A minibinder against ribosomal RNA small subunit methyltransferase G

The surface we will look at is made of one face of a helix, a neighboring strand and nearby loops, with hydrophobic side chains lying among charged ones. It belongs to ribosomal RNA small subunit methyltransferase G, and the design covering it was a helical minibinder of 89 residues. Every structure here was predicted, and every change in binding was calculated from those structures rather than measured.

The target sequence: MMEVPREIIEKLEIFQKLVKKWNKSINLVSDNTIHNFWQRHILDSLQLIQYIDNKEIHLVDIGSGSGLPGIVLSIAGVAQVSLIEADLRKCIFLEKASKISNNNIQIINQRIEKVEIDCSILTCRAFSNLNTIFNCIKNISVREKFLLLKGKNYLTEIVEAKERWLFGYLIHQSITCEEGKILEVSNLTKMI

The starting binder: NSAIDKKALRQMRKLRREFKKLRKSGNPEEKKAIKRVIKMIDKLRKNYKKSKDASDKRQMRKFLADLKGLYPEFKKQIKEGKEKKKKKN

Structure prediction before any mutation:
Amino acid sequence: MMEVPREIIEKLEIFQKLVKKWNKSINLVSDNTIHNFWQRHILDSLQLIQYIDNKEIHLVDIGSGSGLPGIVLSIAGVAQVSLIEADLRKCIFLEKASKISNNNIQIINQRIEKVEIDCSILTCRAFSNLNTIFNCIKNISVREKFLLLKGKNYLTEIVEAKERWLFGYLIHQSITCEEGKILEVSNLTKMI
Amino acid sequence: NSAIDKKALRQMRKLRREFKKLRKSGNPEEKKAIKRVIKMIDKLRKNYKKSKDASDKRQMRKFLADLKGLYPEFKKQIKEGKEKKKKKN
């Protein structure tokens, strides 16, 4: 079980309430996950912190609409987080939610493929396959690794990605979902 | 060097046989994914035989090592899937 300082838990509770409030008007999370929000969203995002050894880094979170995992990781101590979200309504939510964190959050209202940025770590709680992710981040330089929240089809996605990309990977078991995996990717290059 | 090339080609054939055998144990999605791995091995072997560039061959040997890394992951997933089935039954 992950131990978290009380003040971080309190900020995450404030964040949870804000997501639930805004979800009534915009689709930040699936409605069927609202009753179990802490497990399904907060803890699911927070578990990534155990794979972030140095928190004094720049993390980029793509497709960040609900702020998951990006805002959760910022609240948990990541010094600099950039959230990439193309939907203006979701970016307005992210601006309000970012104020909960004591750490720096930049919100980039832009399509992922148009963003040019450098970071140490890239996160995605993906609804897209690995090939789509790797193609859309072509202008983002990831120095250390990707931390990608994946479901039961993660090996199929890895195999399909290996057809076009070279990369190292580690697979970690999710602590919140039996079929969930955390895919850690490094040294990503496109095959010639 | 011919010795390095012969070793690489032997490893490709061995890995192909190992994935073919493992595929028999997989569920439908695993069978489909492993079939794609086998196709990648076949394409790698064809390209390796054609290549005259030492740098290209070095890259292809790195890719072979990468594909070898998939085997234990599939074996683990298939074993875990069978164990979950036994516990349900």

At the start, the binder's second helix set R36, V37 and M40 against the target helix, around V159 and E163. Its third helix brought F74 to target L155 and V159, D66 to target K162, and L70 and E73 to the strand. Each mutant was made from the best binder so far, the working design, and compared with it.

The first mutation, A33T in the second helix, increased predicted affinity slightly. Alanine had only grazed target T156 and V159. Threonine rested against both and hydrogen-bonded to T156, so its hydroxyl and methyl groups probably suited this half-polar, half-hydrophobic spot. This mutant became the working design.

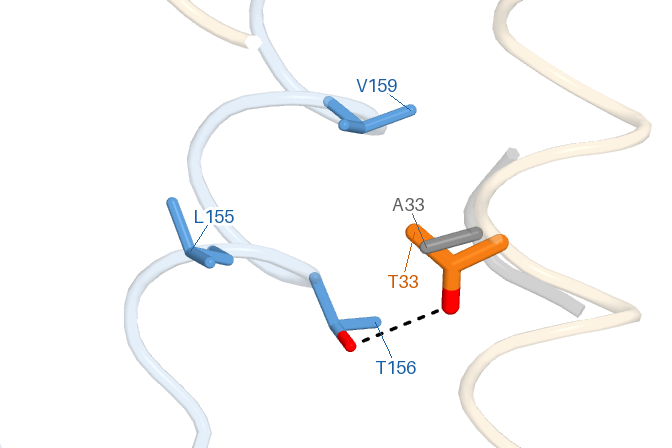
A33T beside target L155, T156 and V159, with the old side chain gray, the new one orange and target residues blue. Throughout, dashed lines are the polar contacts of just the one model drawn; the description keeps to bonds found in a majority of the models.

F74L, in the third helix, scored about level with the working design and was not kept. Phenylalanine had spanned target L155 and V159, whereas leucine reached only L155. Binder M40 and L70 picked up V159, which may have compensated.

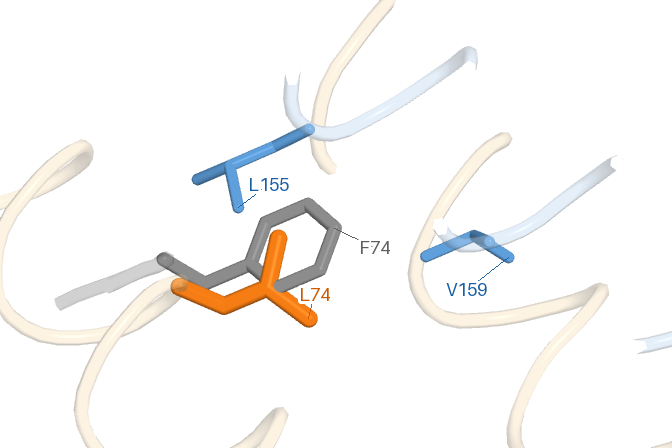
F74L with target L155 and V159.

Back in the second helix, R36D decreased predicted affinity sharply. Arginine had formed salt bridges with target E160 and E163. The short aspartate lost both and merely brushed V159, and its negative charge was presumably unwelcome near two glutamates.

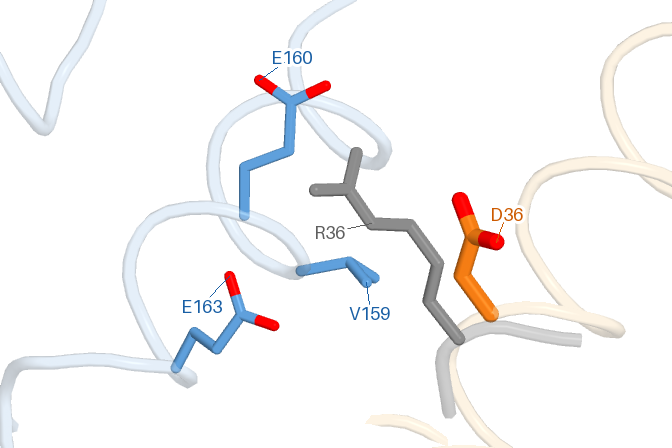
R36D with target V159, E160 and E163.

With K68M, in the third helix, predicted affinity was essentially unchanged. Neither lysine nor methionine made lasting contact with the target, so the added hydrophobicity apparently had nothing to work on. The lysine stayed.

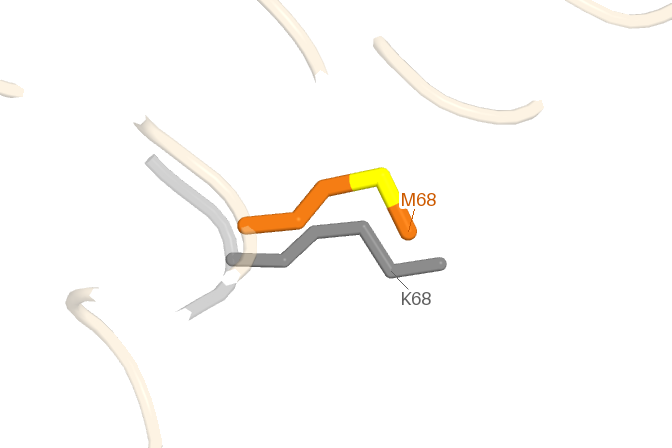
K68M, with no target residue near enough to draw.

Farther along that helix, Q77V was neither favored nor disfavored by the calculation. Glutamine and valine both leaned on target L155, which suggested that the amide was dispensable here. The mutation was not carried forward.

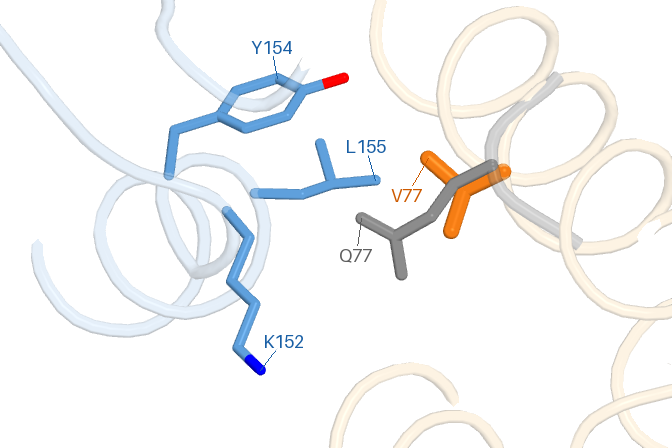
Q77V with target K152, Y154 and L155.

F74I scored below the working design. Isoleucine gave up the ring's contact with target V159 and scarcely reached L155. It is the same size as leucine but branches closer to the backbone, and that shape may have kept it from settling against L155 as leucine had.

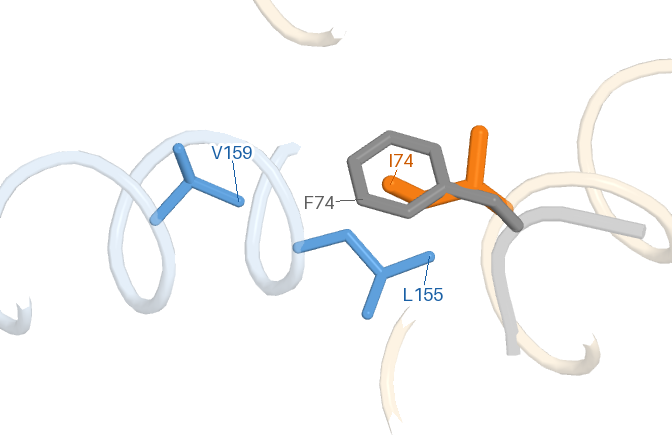
F74I with target L155 and V159.

The next mutant combined A54K and Q59N in the third helix, and was expected to bind about as well as the working design. Position 54 had no consistent target partner before or after. Shortening glutamine to asparagine removed a contact with target L166, at no evident net cost to the pair. Neither mutation was kept.

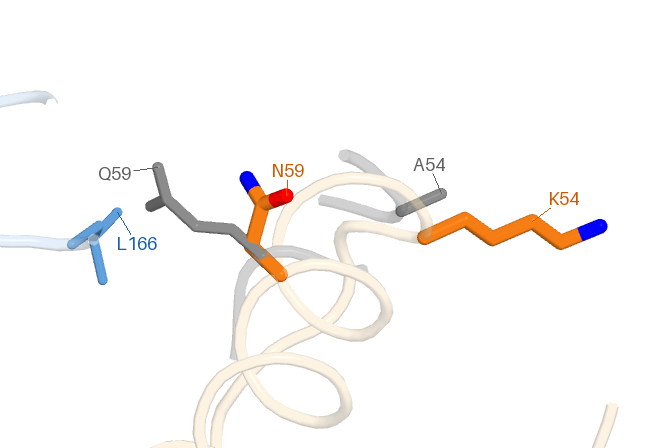
Q59N and A54K with target L166.

R36Y was strongly disfavored by the calculation. Tyrosine did reach the target, lying against V159 and E160 and hydrogen-bonding to E163, but arginine's salt bridges were gone. Taken with the aspartate result, this suggested that the acidic patch called for a positive charge, and that a neutral hydrogen bond was a poor substitute.

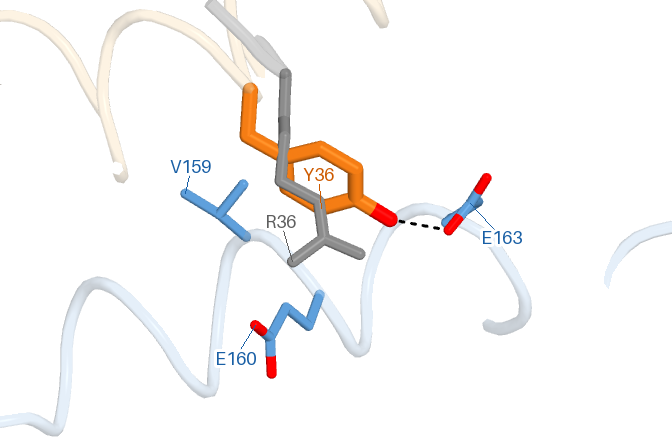
R36Y with target V159, E160 and E163.

R36H, together with F63E in the third helix, gave what was expected to be a weaker binder. Histidine, usually uncharged, touched target V159 and hydrogen-bonded to E163 in place of the salt bridges. Glutamate at 63 kept the phenylalanine's contact with target L166 but lost K162 and M191. The result fitted a need for positive charge at 36, although the two mutations could not be judged separately.

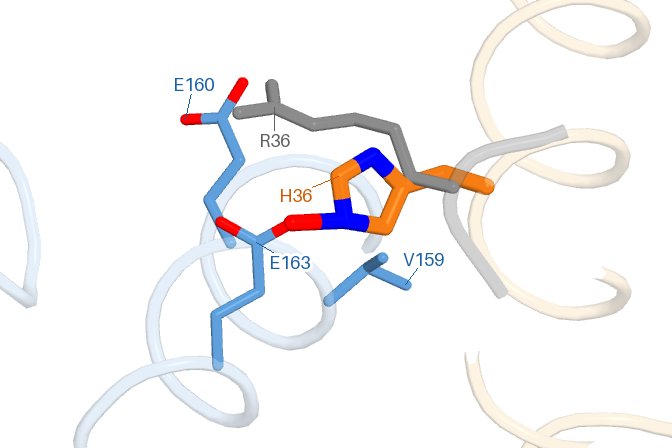
R36H with target V159, E160 and E163.

With F74W, predicted affinity decreased. The larger ring still met target L155 but no longer V159, and binder T33 lost its hydrogen bond to target T156. Tryptophan may have been too bulky to fit without disturbing its neighbors.

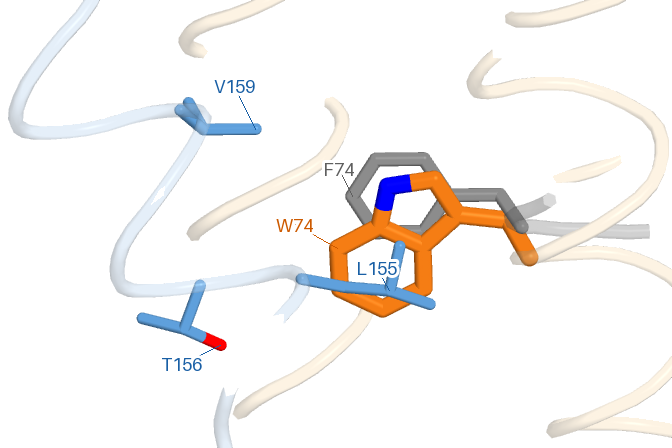
F74W with target L155, T156 and V159.

M40Y in the second helix, paired with L70W in the third, scored far below the working design. Methionine had lain against target K162 and E163, while leucine had sat loosely by L155, I158, V159 and Y169. The mutant could not be placed reliably on the target, so its contacts were unknown. Crowding by the large rings was one possibility, but either mutation or both could have been responsible.

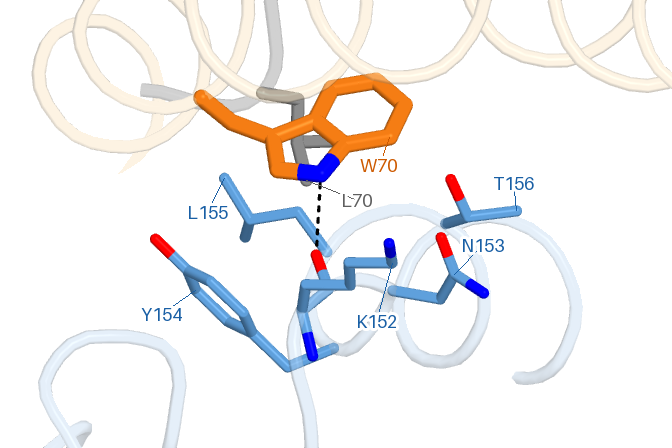
L70W, with the old binder laid onto the new pose, beside target K152, N153, Y154, L155 and T156.

F74M was disfavored by the calculation. Where phenylalanine had covered two target residues, methionine held V159 and let go of L155. No replacement tried at 74 spanned both, though the contacts did not fully explain why leucine alone escaped a penalty.

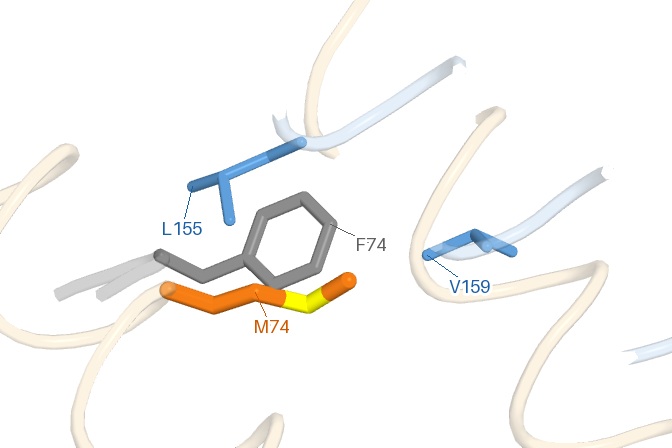
F74M with target L155 and V159.

D66E, in the third helix, increased predicted affinity. Glutamate preserved aspartate's salt bridge with target K162, and also reached F167, resting against it and hydrogen-bonding to its backbone. Backbone hydrogen bonding to target Y169 appeared too, and binder L70 settled against that tyrosine. One extra methylene seemed to let the acid engage the target's helix and the loop leading into its strand at once. E66 joined T33 in the working design.

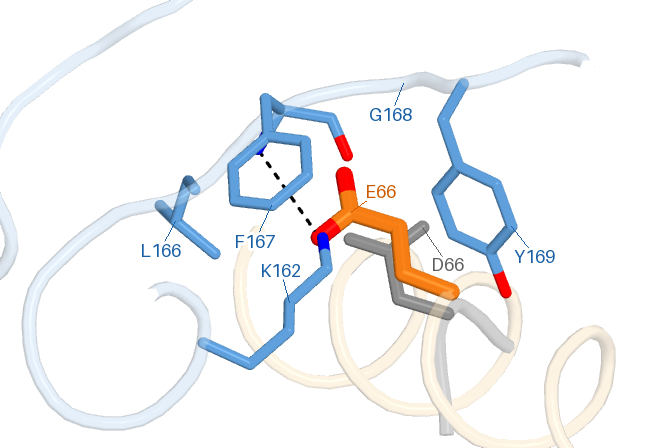
D66E with target K162, L166, F167, G168 and Y169.

F63Q with L70M, both in the third helix, was expected to be a much weaker binder than this new working design. Glutamine retained only target M191, losing K162 and L166. Methionine kept target I158 and gained V159, but lost both the packing and the backbone hydrogen bond that leucine had made with Y169. Binder E66 also lost its packing against F167 and its bond to Y169. A looser hold on the strand was a plausible cause, though neither mutation was tested alone.

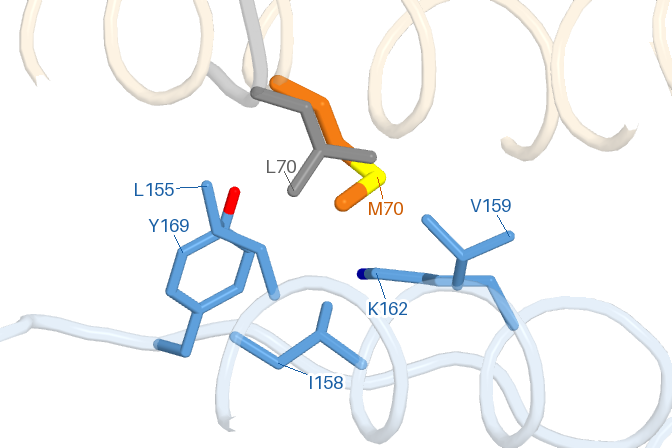
L70M with target L155, I158, V159, K162 and Y169.

K21E in the first helix, combined with F63A in the third, scored slightly above the working design. Position 21 had no regular contact with the target in either form. Alanine at 63 gave up the ring's contacts with target K162 and M191 and only skimmed L166. The contacts did not explain the gain, and neither mutation could be credited alone, but the ring was evidently dispensable in this setting. Both were kept.

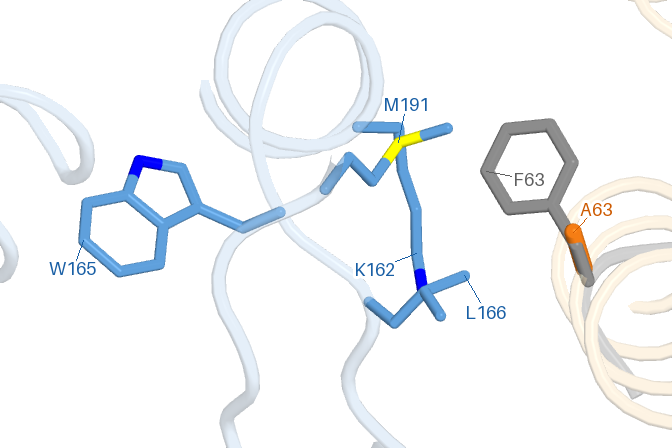
F63A with target K162, W165, L166 and M191.

That mutant was the best design overall. It carried K21E, A33T, F63A and D66E, scored far above the starting binder, and had a confidently predicted interface.

The final sequence: NSAIDKKALRQMRKLRREFKELRKSGNPEEKKTIKRVIKMIDKLRKNYKKSKDASDKRQMRKALAELKGLYPEFKKQIKEGKEKKKKKN

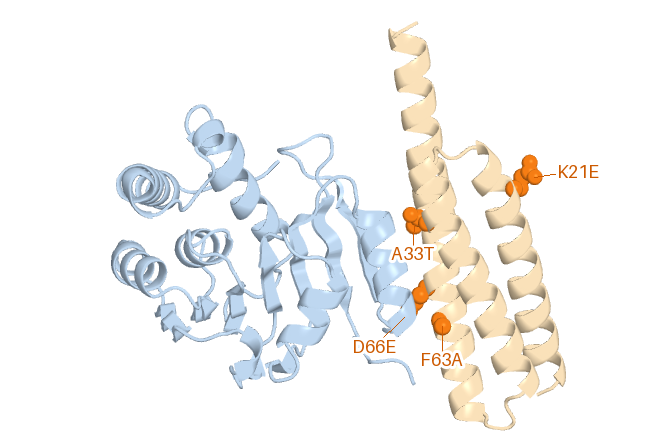
The final complex, with the target pale blue, the binder pale orange and the side chains that differ from the start as orange spheres.

So what did this target want from a binder? Along its helix, the predictions favored arginine at binder position 36, facing target E160 and E163, and a small hydrogen-bonding threonine at 33, beside target T156. They favored hydrophobic cover for target L155 and V159, with binder F74 spanning both, V37 and M40 against V159, and E73 and Q77 flanking L155. Toward the strand, they favored glutamate at 66, long enough to reach both target K162 and the F167 backbone, alongside leucine at 70 against target I158 and Y169.

Binder positions 54, 59, 68 and 77 tolerated the mutations tried, and 63 did not need a ring. The predictions argued against acidic or neutral replacements at 36, against isoleucine, methionine or tryptophan at 74, against large aromatics at 40 and 70 together, and against changes that loosened the hold of binder E66 and L70 on the target's strand.